User: The target is a putative rhamnosyl transferase from Roseobacteraceae: MLTIYQTRYSFFHPSPGWRSSASKEKDALFDAGRLERRAYFFEKVTLQSLADQTDEDFILNVLASEDMPKPFANRLTEACKDILGDRAHIIFGASEAPPRVHFRSYRWEHHSSEKWCAQVVLDDDDAVSMDFNEKLKAEAKSVESLRSRGEKFGCISFANGLTALFRDETLELHRLNKPAINLGLAIVAPSKSRYNLFNISHNNVPRDRPTRVIYSQTPYYIRSLHDDNDSRGRYQEDAVSPDSMMKYFPFLKHIVTEWKVLEVPKNK

The starting binder is a nanobody: QLQLVESGGGLVQAGGSMRLSCAASRNIFFPLVGWHRQAPGKQRELVAKIIAGKTNYADSVKGRFTISRDNTKNTVYLQMNSLKVEDTAVYYCAAYTASSSELYWGQGTQVTVSS

Structure prediction before any mutation:
Amino acid sequence: MLTIYQTRYSFFHPSPGWRSSASKEKDALFDAGRLERRAYFFEKVTLQSLADQTDEDFILNVLASEDMPKPFANRLTEACKDILGDRAHIIFGASEAPPRVHFRSYRWEHHSSEKWCAQVVLDDDDAVSMDFNEKLKAEAKSVESLRSRGEKFGCISFANGLTALFRDETLELHRLNKPAINLGLAIVAPSKSRYNLFNISHNNVPRDRPTRVIYSQTPYYIRSLHDDNDSRGRYQEDAVSPDSMMKYFPFLKHIVTEWKVLEVPKNK
Amino acid sequence: QLQLVESGGGLVQAGGSMRLSCAASRNIFFPLVGWHRQAPGKQRELVAKIIAGKTNYADSVKGRFTISRDNTKNTVYLQMNSLKVEDTAVYYCAAYTASSSELYWGQGTQVTVSS
């Protein structure tokens, strides 16, 4: 069973019928401050969580814009090589094709020697637990059995995870339980299948396809929030300490050296 | 292997300005970069840092010092204005690499502010 993680990384694709200037929206996407922020979370959260996997046998495909500013394209390439080596592949894709075309074409060309694969969505600022890939492969065998009965693909979702709130130099962690969350959402299909996660509606996955939702006592993902605009209050309910979560997400021991851990007040 | 090299230090009169530079021996980017300083007989203290595209400053230098990065040259700068005698210290560049949790330090550059 091959596992293929698929990450969009500041990839620009204009929608049909667009009324605004495509160059203005591309300039906003390629703002240096924005790219610096995306690079930090991708390197320190997403790539590190994949580097920490107990099952190291996986592929990461990163889709970036072919016209991404050179300093950031070089940074992306060096970070992927340094952290994941030959397991990471970067697709510098043309804006005329949507993500589904780029990821499918690359998989067909480079990753289709395996009979079966699990295709996983992973955003460029999210993380997976150290046992995520191992657990995914174990669950994918039951979905493969459904495929033998004529299903085109099966889906796997991990409901239990965390939210990491990064703001004002501080870090908070909170529990999150969300069935069919698009973080770590996987499809199990033949490696040459035309289907991927970018040509189905994530909101309709439980209704339209056989979906195995994994309910667990342990968290399997971290959803990162790092928008500074409006969530300045502390979240006191469902808060957890980063120390208590390091056994699931070892990379957190480095994150807490860079961010102040905000603790839940007692007696309130 | 990876080395950080500071430059731009020296002697300056109080009220003056100075710009420090830090370059890496290899062309790699750092997710966290900063400047620290150590005055004689004191412990090393953080002066300024860049993390996730944002700058942070020690209270003692806020409004006088500016940290910046040139991504095309892979160089970090510290612009120091309105210098005071108490700014006299050895200034160190510090960074993490993408793959390492270890903090890398430069050799330091002396800044001396005379009254």

Where does it sit?

Reply: It covers a mostly helical patch that includes the target's Arg37, Tyr40, Phe41, Lys44, Gln48, His254 and Glu258, along with loop residues Asp168, Glu169 and Trp259. All three CDR loops take part. Numbering runs sequentially along each chain, with no antibody scheme applied. Every structure and outcome here is computed, and none comes from an experiment.

User: What does P31Y/K54Y do to the binder?

Reply: Pro31 in CDR1 rests against the target's Tyr40 and Lys44. Lys54 in CDR2 forms a salt bridge with target Asp228 but lies near the like-charged Arg37. The mutant scores below the start, which remains the running best. It has no reliable modelled placement, so neither tyrosine can be singled out.

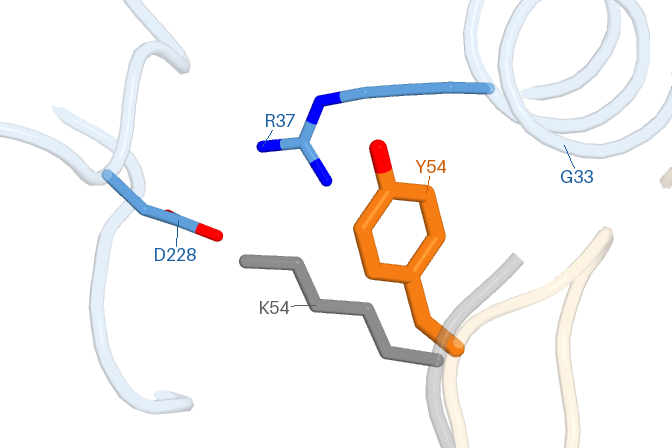
K54Y is overlaid on the earlier pose near target Arg37 and Asp228, with the old side chain gray, the new one orange and target residues blue. The close-ups each come from a single predicted structure, whose polar contacts are dashed; the text follows the consensus of the predictions, so the two can differ.

User: And I51V/N56K?

Reply: Both are in CDR2, where Ile51 contacts the target's Tyr40, Glu258 and Trp259, and Asn56 hydrogen-bonds to its Glu169. Predicted affinity decreases, and the new contacts are uncertain. Valine may fill the aromatic patch less well, or lysine may fit poorly despite its complementary charge.

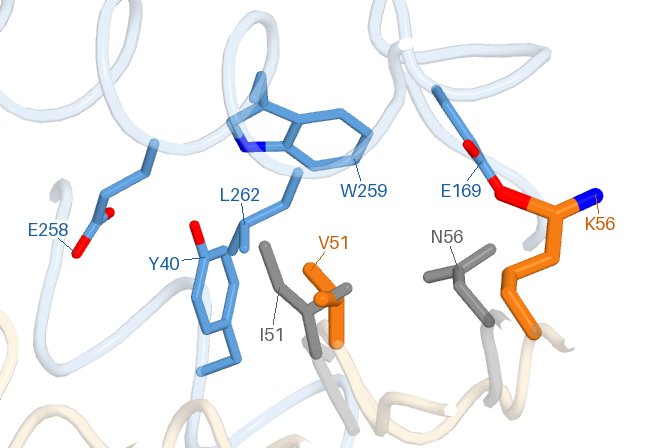
I51V/N56K is shown with target Tyr40, Glu169, Glu258 and Trp259.

User: How does P31L/A52F fare?

Reply: Pro31 lies on the target's Tyr40 and Lys44, and Ala52 in CDR2 on its Tyr40 and Phe41. This mutant is inferior by the score and cannot be placed with confidence. Both substitutions add bulk around Tyr40, so crowding is plausible.

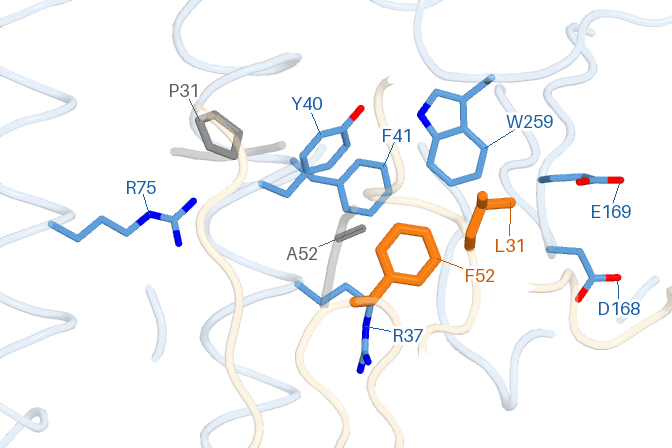
P31L/A52F is shown with target Arg37, Tyr40, Phe41 and Trp259.

User: What about P31L/Y96F?

Reply: The same proline is replaced, along with Tyr96 in CDR3, which only grazes the target's Lys44, Thr257 and Glu258. Computed binding goes down, with no dependable pose. Proline's rigid ring may help shape CDR1, though the second substitution clouds that reading.

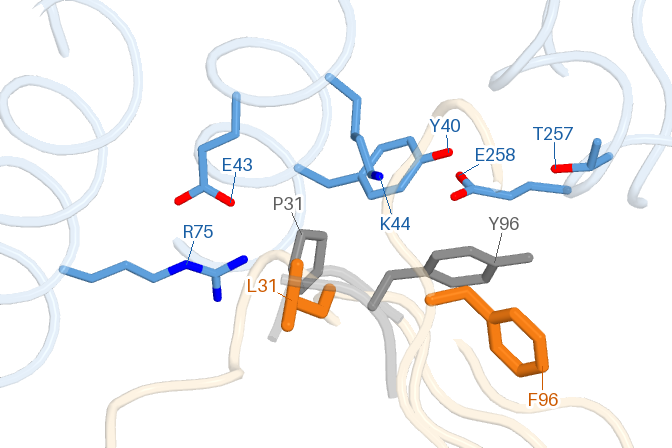
P31L/Y96F is overlaid on the earlier pose beside target Tyr40, Lys44, Thr257 and Glu258.

User: What happens with K54R/S101L?

Reply: Lys54 pairs with target Asp228, and Ser101 in CDR3 hydrogen-bonds to target His254. Predicted affinity increases, making this mutant the running best. Arg54 hydrogen-bonds to the target backbone at Asp168 and His226, while Leu101 leans on His254 without serine's bond. Elsewhere, binder Arg26 gains a salt bridge to target Glu78, and binder Asn56 loses its hydrogen bond to Glu169. Arginine's several donor groups or leucine's nonpolar surface could be responsible.

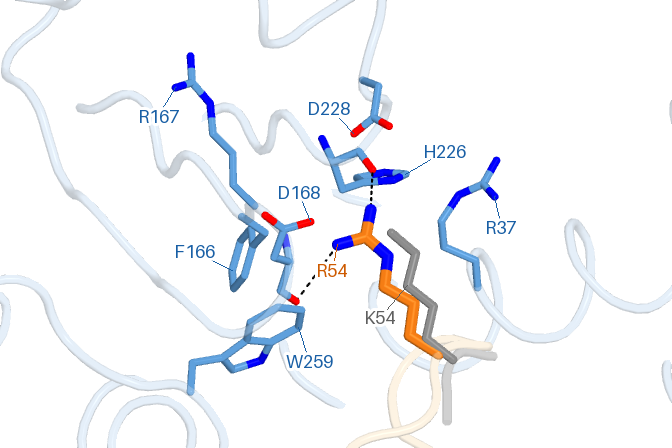
K54R is shown with target Arg37, Asp168, His226 and Asp228.

User: And Y96S on that background?

Reply: Tyr96 makes only glancing contact with the target's Lys44 and Glu258. The substitution is predicted to be advantageous and joins the running best. Ser96 hydrogen-bonds to both residues, probably because its short side chain puts a hydroxyl where tyrosine cannot. Binder Pro31 and Ala98 gain packing on target Lys44 and Glu43, respectively, while the binder's Arg26 salt bridge and some Phe29 contacts disappear.

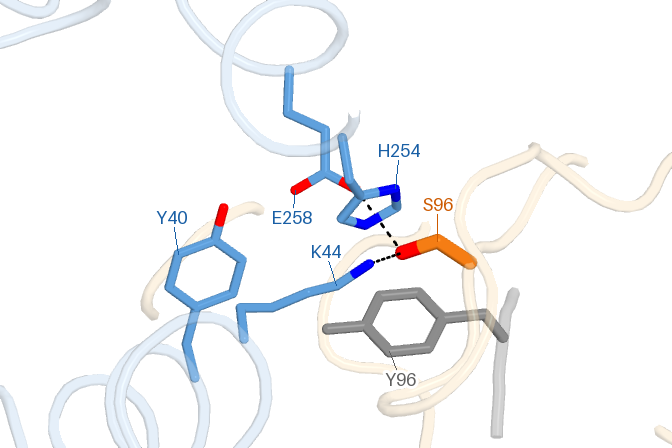
Y96S is shown with target Tyr40, Lys44, His254 and Glu258.

User: What does P31I/L32R do?

Reply: In CDR1, Pro31 touches the target's Tyr40 and Lys44, and Leu32 lies against its Glu258. The mutant scores far below the running best and has no trustworthy pose. Arginine near a glutamate looks attractive, but burying a charge, losing the proline, or both may outweigh any pairing.

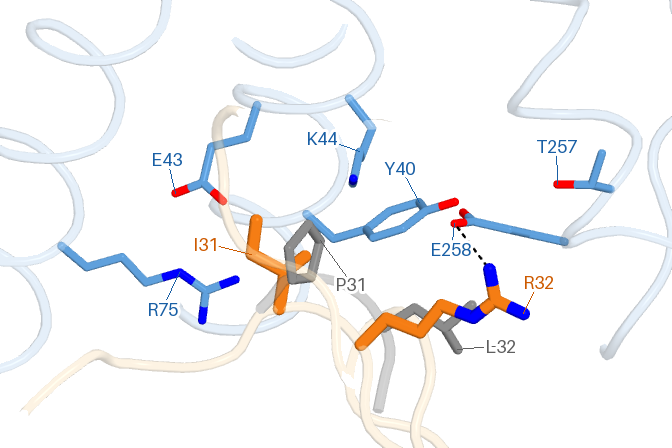
P31I/L32R is shown with target Tyr40, Lys44 and Glu258.

User: And L32D alone?

Reply: This replaces the leucine resting on target Glu258. Computed binding goes down sharply, leaving the new contacts unresolved. Aspartate probably repels the glutamate while also removing nonpolar packing.

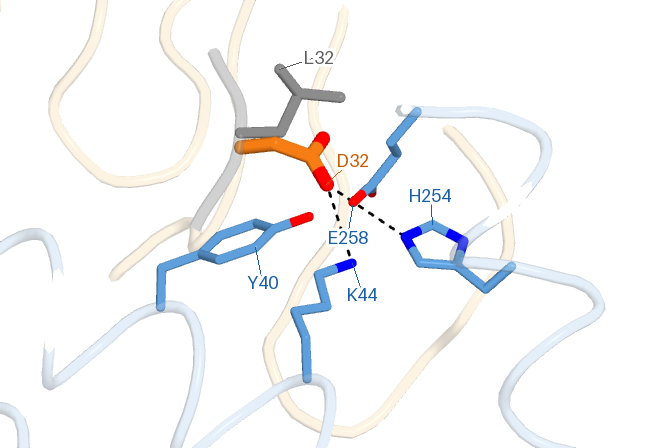
L32D is shown with target Tyr40, Lys44, His254 and Glu258.

User: How about R54I?

Reply: In the running best, Arg54 now forms a salt bridge with target Asp228. The substitution is predicted to be tolerated, with no real gain, so arginine stays. Ile54 just brushes target Arg37, and binder Ser99 gains a backbone hydrogen bond to target His254. The salt bridge appears dispensable.

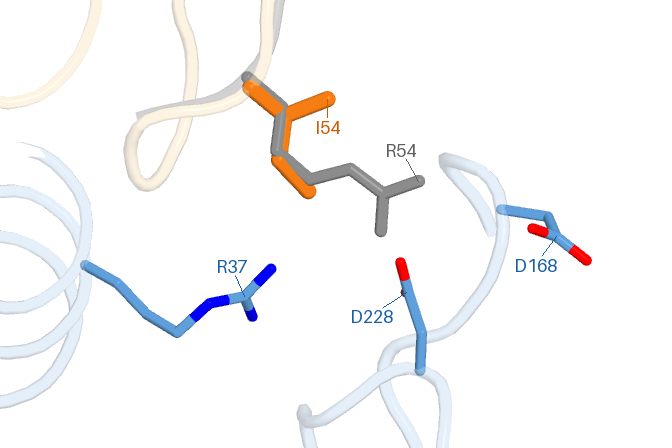
R54I is shown with target Arg37, Asp168 and Asp228.

User: What does N56S change?

Reply: Asn56 sits against target Glu169. Predicted affinity is essentially unchanged, and asparagine is kept. Serine makes the same contact, suggesting that the amide is unnecessary.

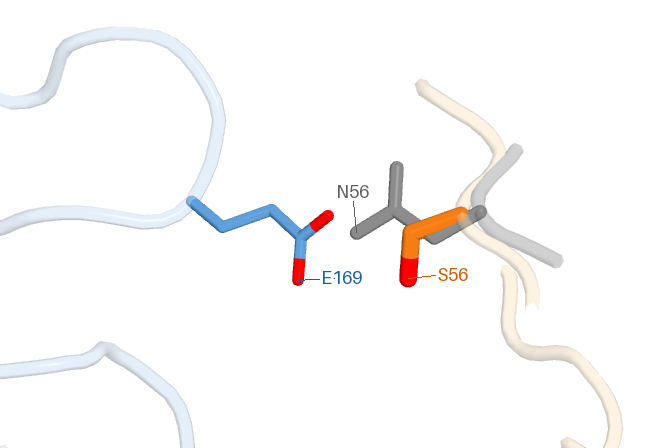
N56S is shown beside target Glu169.

User: And N56T/S100E?

Reply: Asn56 touches target Glu169, while Ser100 in CDR3 hydrogen-bonds through its backbone to target His254. The mutant scores about level with the running best and is not adopted. Thr56 keeps its contact, Glu100 only skims the target's Lys44 and His254, and binder Ser96 loses its bond to Lys44. Both substituted positions seem fairly permissive.

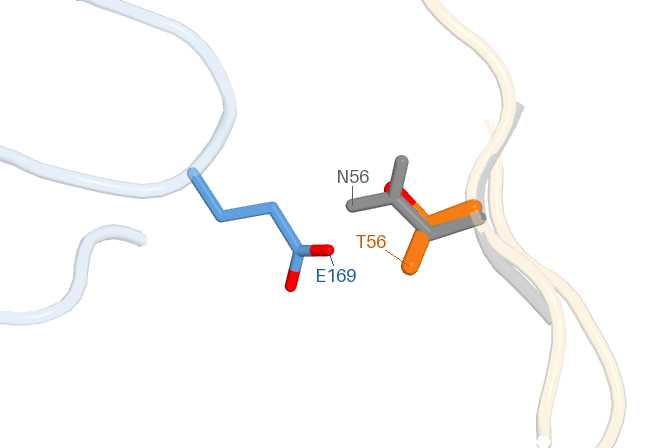
N56T is shown beside target Glu169.

User: What about K49N?

Reply: Lys49 in CDR2 has only marginal contact with the target's Glu169 and Glu258. The substitution is predicted to be damaging. Asn49 finds no stable partner on the target, and binder Arg54 loses its salt bridge to Asp228. The direct contacts explain little, but a positive charge near two glutamates may help even at a distance.

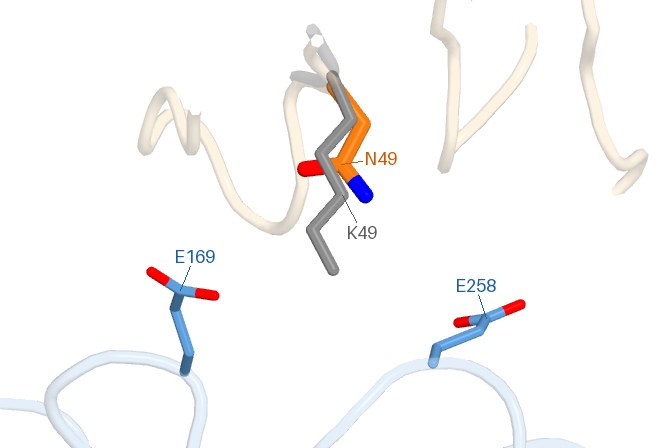
K49N is shown with target Glu169 and Glu258.

User: How does L32Y fare?

Reply: Leu32 still lies against target Glu258. Predicted affinity increases greatly, and Tyr32 enters the running best. It contacts the same glutamate, perhaps offering a broader face to that side chain's carbon atoms. Binder Phe29 gains contact with target Glu36, and binder Ala52 adds a backbone hydrogen bond to target Arg37. Binder Arg69 is no longer close to target Arg75, although binder Arg54 now approaches Arg37. A subtle reseating of the interface may therefore contribute.

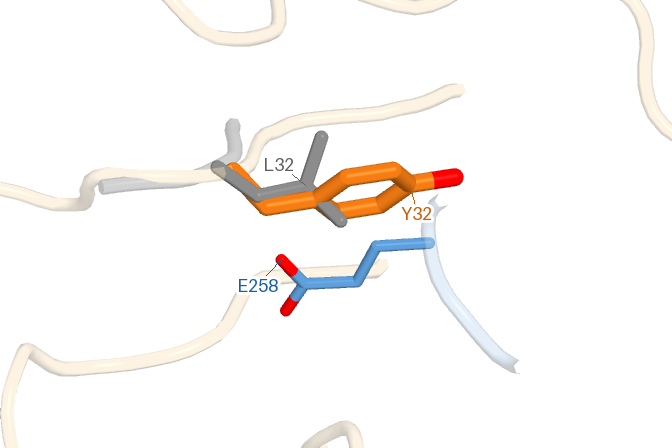
L32Y is shown beside target Glu258.

User: And T97W?

Reply: Thr97 in CDR3 hydrogen-bonds through its backbone to target Lys44. The mutant is far inferior by the score, and no convincing pose emerges. The large indole may collide with the target or bend the loop away from that bond.

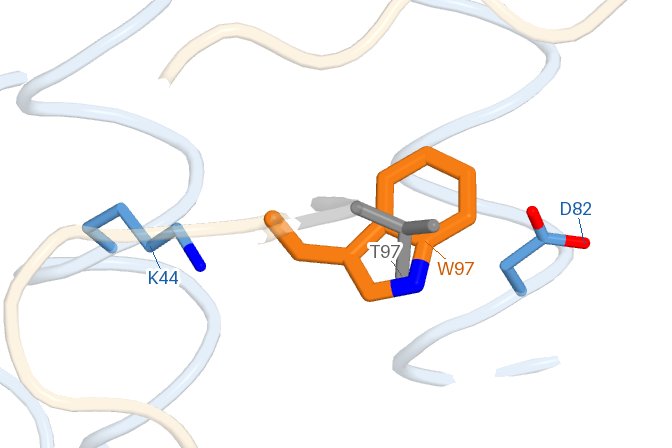
T97W is overlaid on the earlier pose near target Lys44 and Asp82.

User: What happens with L101M?

Reply: Leu101 at this stage makes a backbone hydrogen bond to target His254. Computed binding holds about steady, so leucine remains. Met101 keeps the bond and reaches target Gln48, while binder Ser100 gains a hydrogen bond to target Lys44. The cost of ordering a flexible methionine may offset these additions.

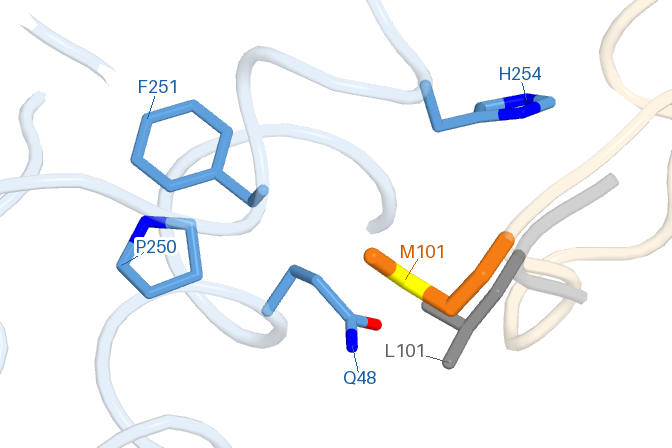
L101M is shown with target Gln48, Pro250, Phe251 and His254.

User: And Y32F?

Reply: Tyr32 rests on target Glu258. Removing its hydroxyl is predicted to be neutral, and tyrosine is retained. Phe32 keeps the contact, though binder Ala52 loses touch with target Trp259. This points to the aromatic ring as the useful feature.

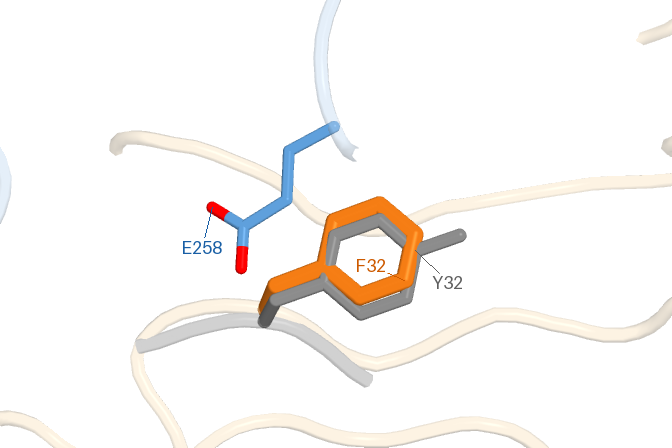
Y32F is shown beside target Glu258.

User: What does R54Q/L101F do?

Reply: Arg54 lies against target Arg37 despite their like charges, and Leu101 has its backbone bond to target His254. Predicted affinity decreases steeply. Gln54 scarcely reaches the target's Arg37 and Asp168, whereas Phe101 presses on its Lys44, Gln48, His254, Ile255 and Glu258. Binder Ser100 gains a backbone bond to Lys44, and binder Phe29 loses contact with target Glu36. The ring may wedge into the site and disturb the overall fit, but its effect cannot be separated from the glutamine's.

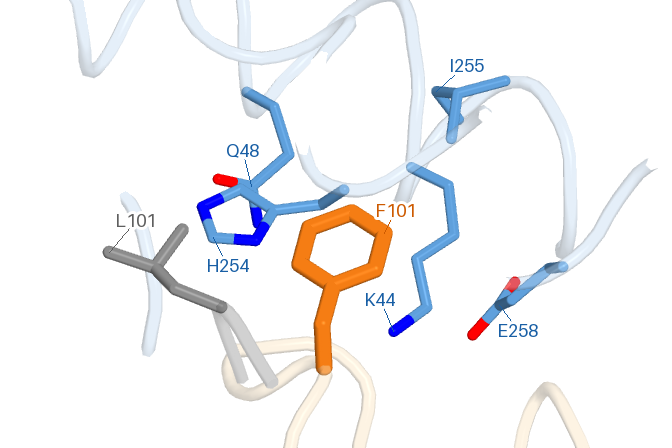
L101F is shown with target Lys44, Gln48, His254, Ile255 and Glu258.

User: Which design is best overall?

Reply: The L32Y/K54R/Y96S/S101L mutant is far superior to the start by the score, and its interface is predicted with confidence. Its sequence is: QLQLVESGGGLVQAGGSMRLSCAASRNIFFPYVGWHRQAPGKQRELVAKIIAGRTNYADSVKGRFTISRDNTKNTVYLQMNSLKVEDTAVYYCAASTASSLELYWGQGTQVTVSS

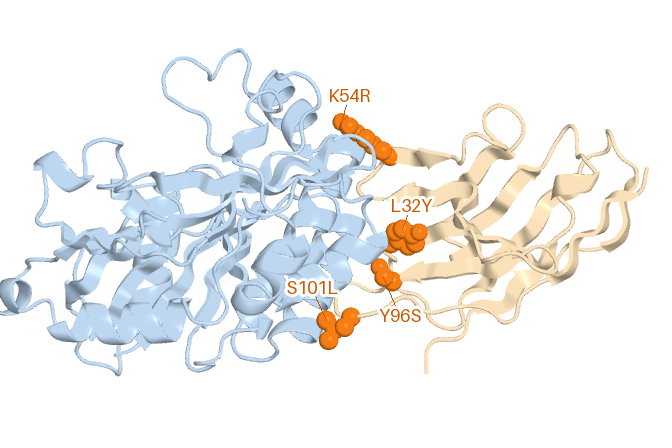
The whole final complex shows the target in pale blue and the binder in pale orange, with side chains that differ from the start as orange spheres.

User: What does this target want from a binder?

Reply: The predictions favor an aromatic ring at binder position 32, against target Glu258, and a small hydroxyl side chain at 96, bonding to target Lys44 and Glu258. Single substitutions support both, as well as keeping Lys49, which finally hydrogen-bonds to the Glu258 backbone.

They also favor leaving the binder's nonpolar Pro31, Ile51 and Ala52 around the target's Tyr40, Phe41 and Trp259, though that evidence comes only from paired substitutions. The CDR3 backbone supplies hydrogen bonds to target Lys44, Gln48 and His254. There is latitude elsewhere in the binder: arginine or isoleucine at 54, small polar residues at 56, and leucine or methionine at 101.

The predictions argue against aspartate at 32 and tryptophan at 97 and, less certainly, against arginine at 32 or extra bulk at 31, 52 and 101. Added contacts alone do not ensure better computed binding.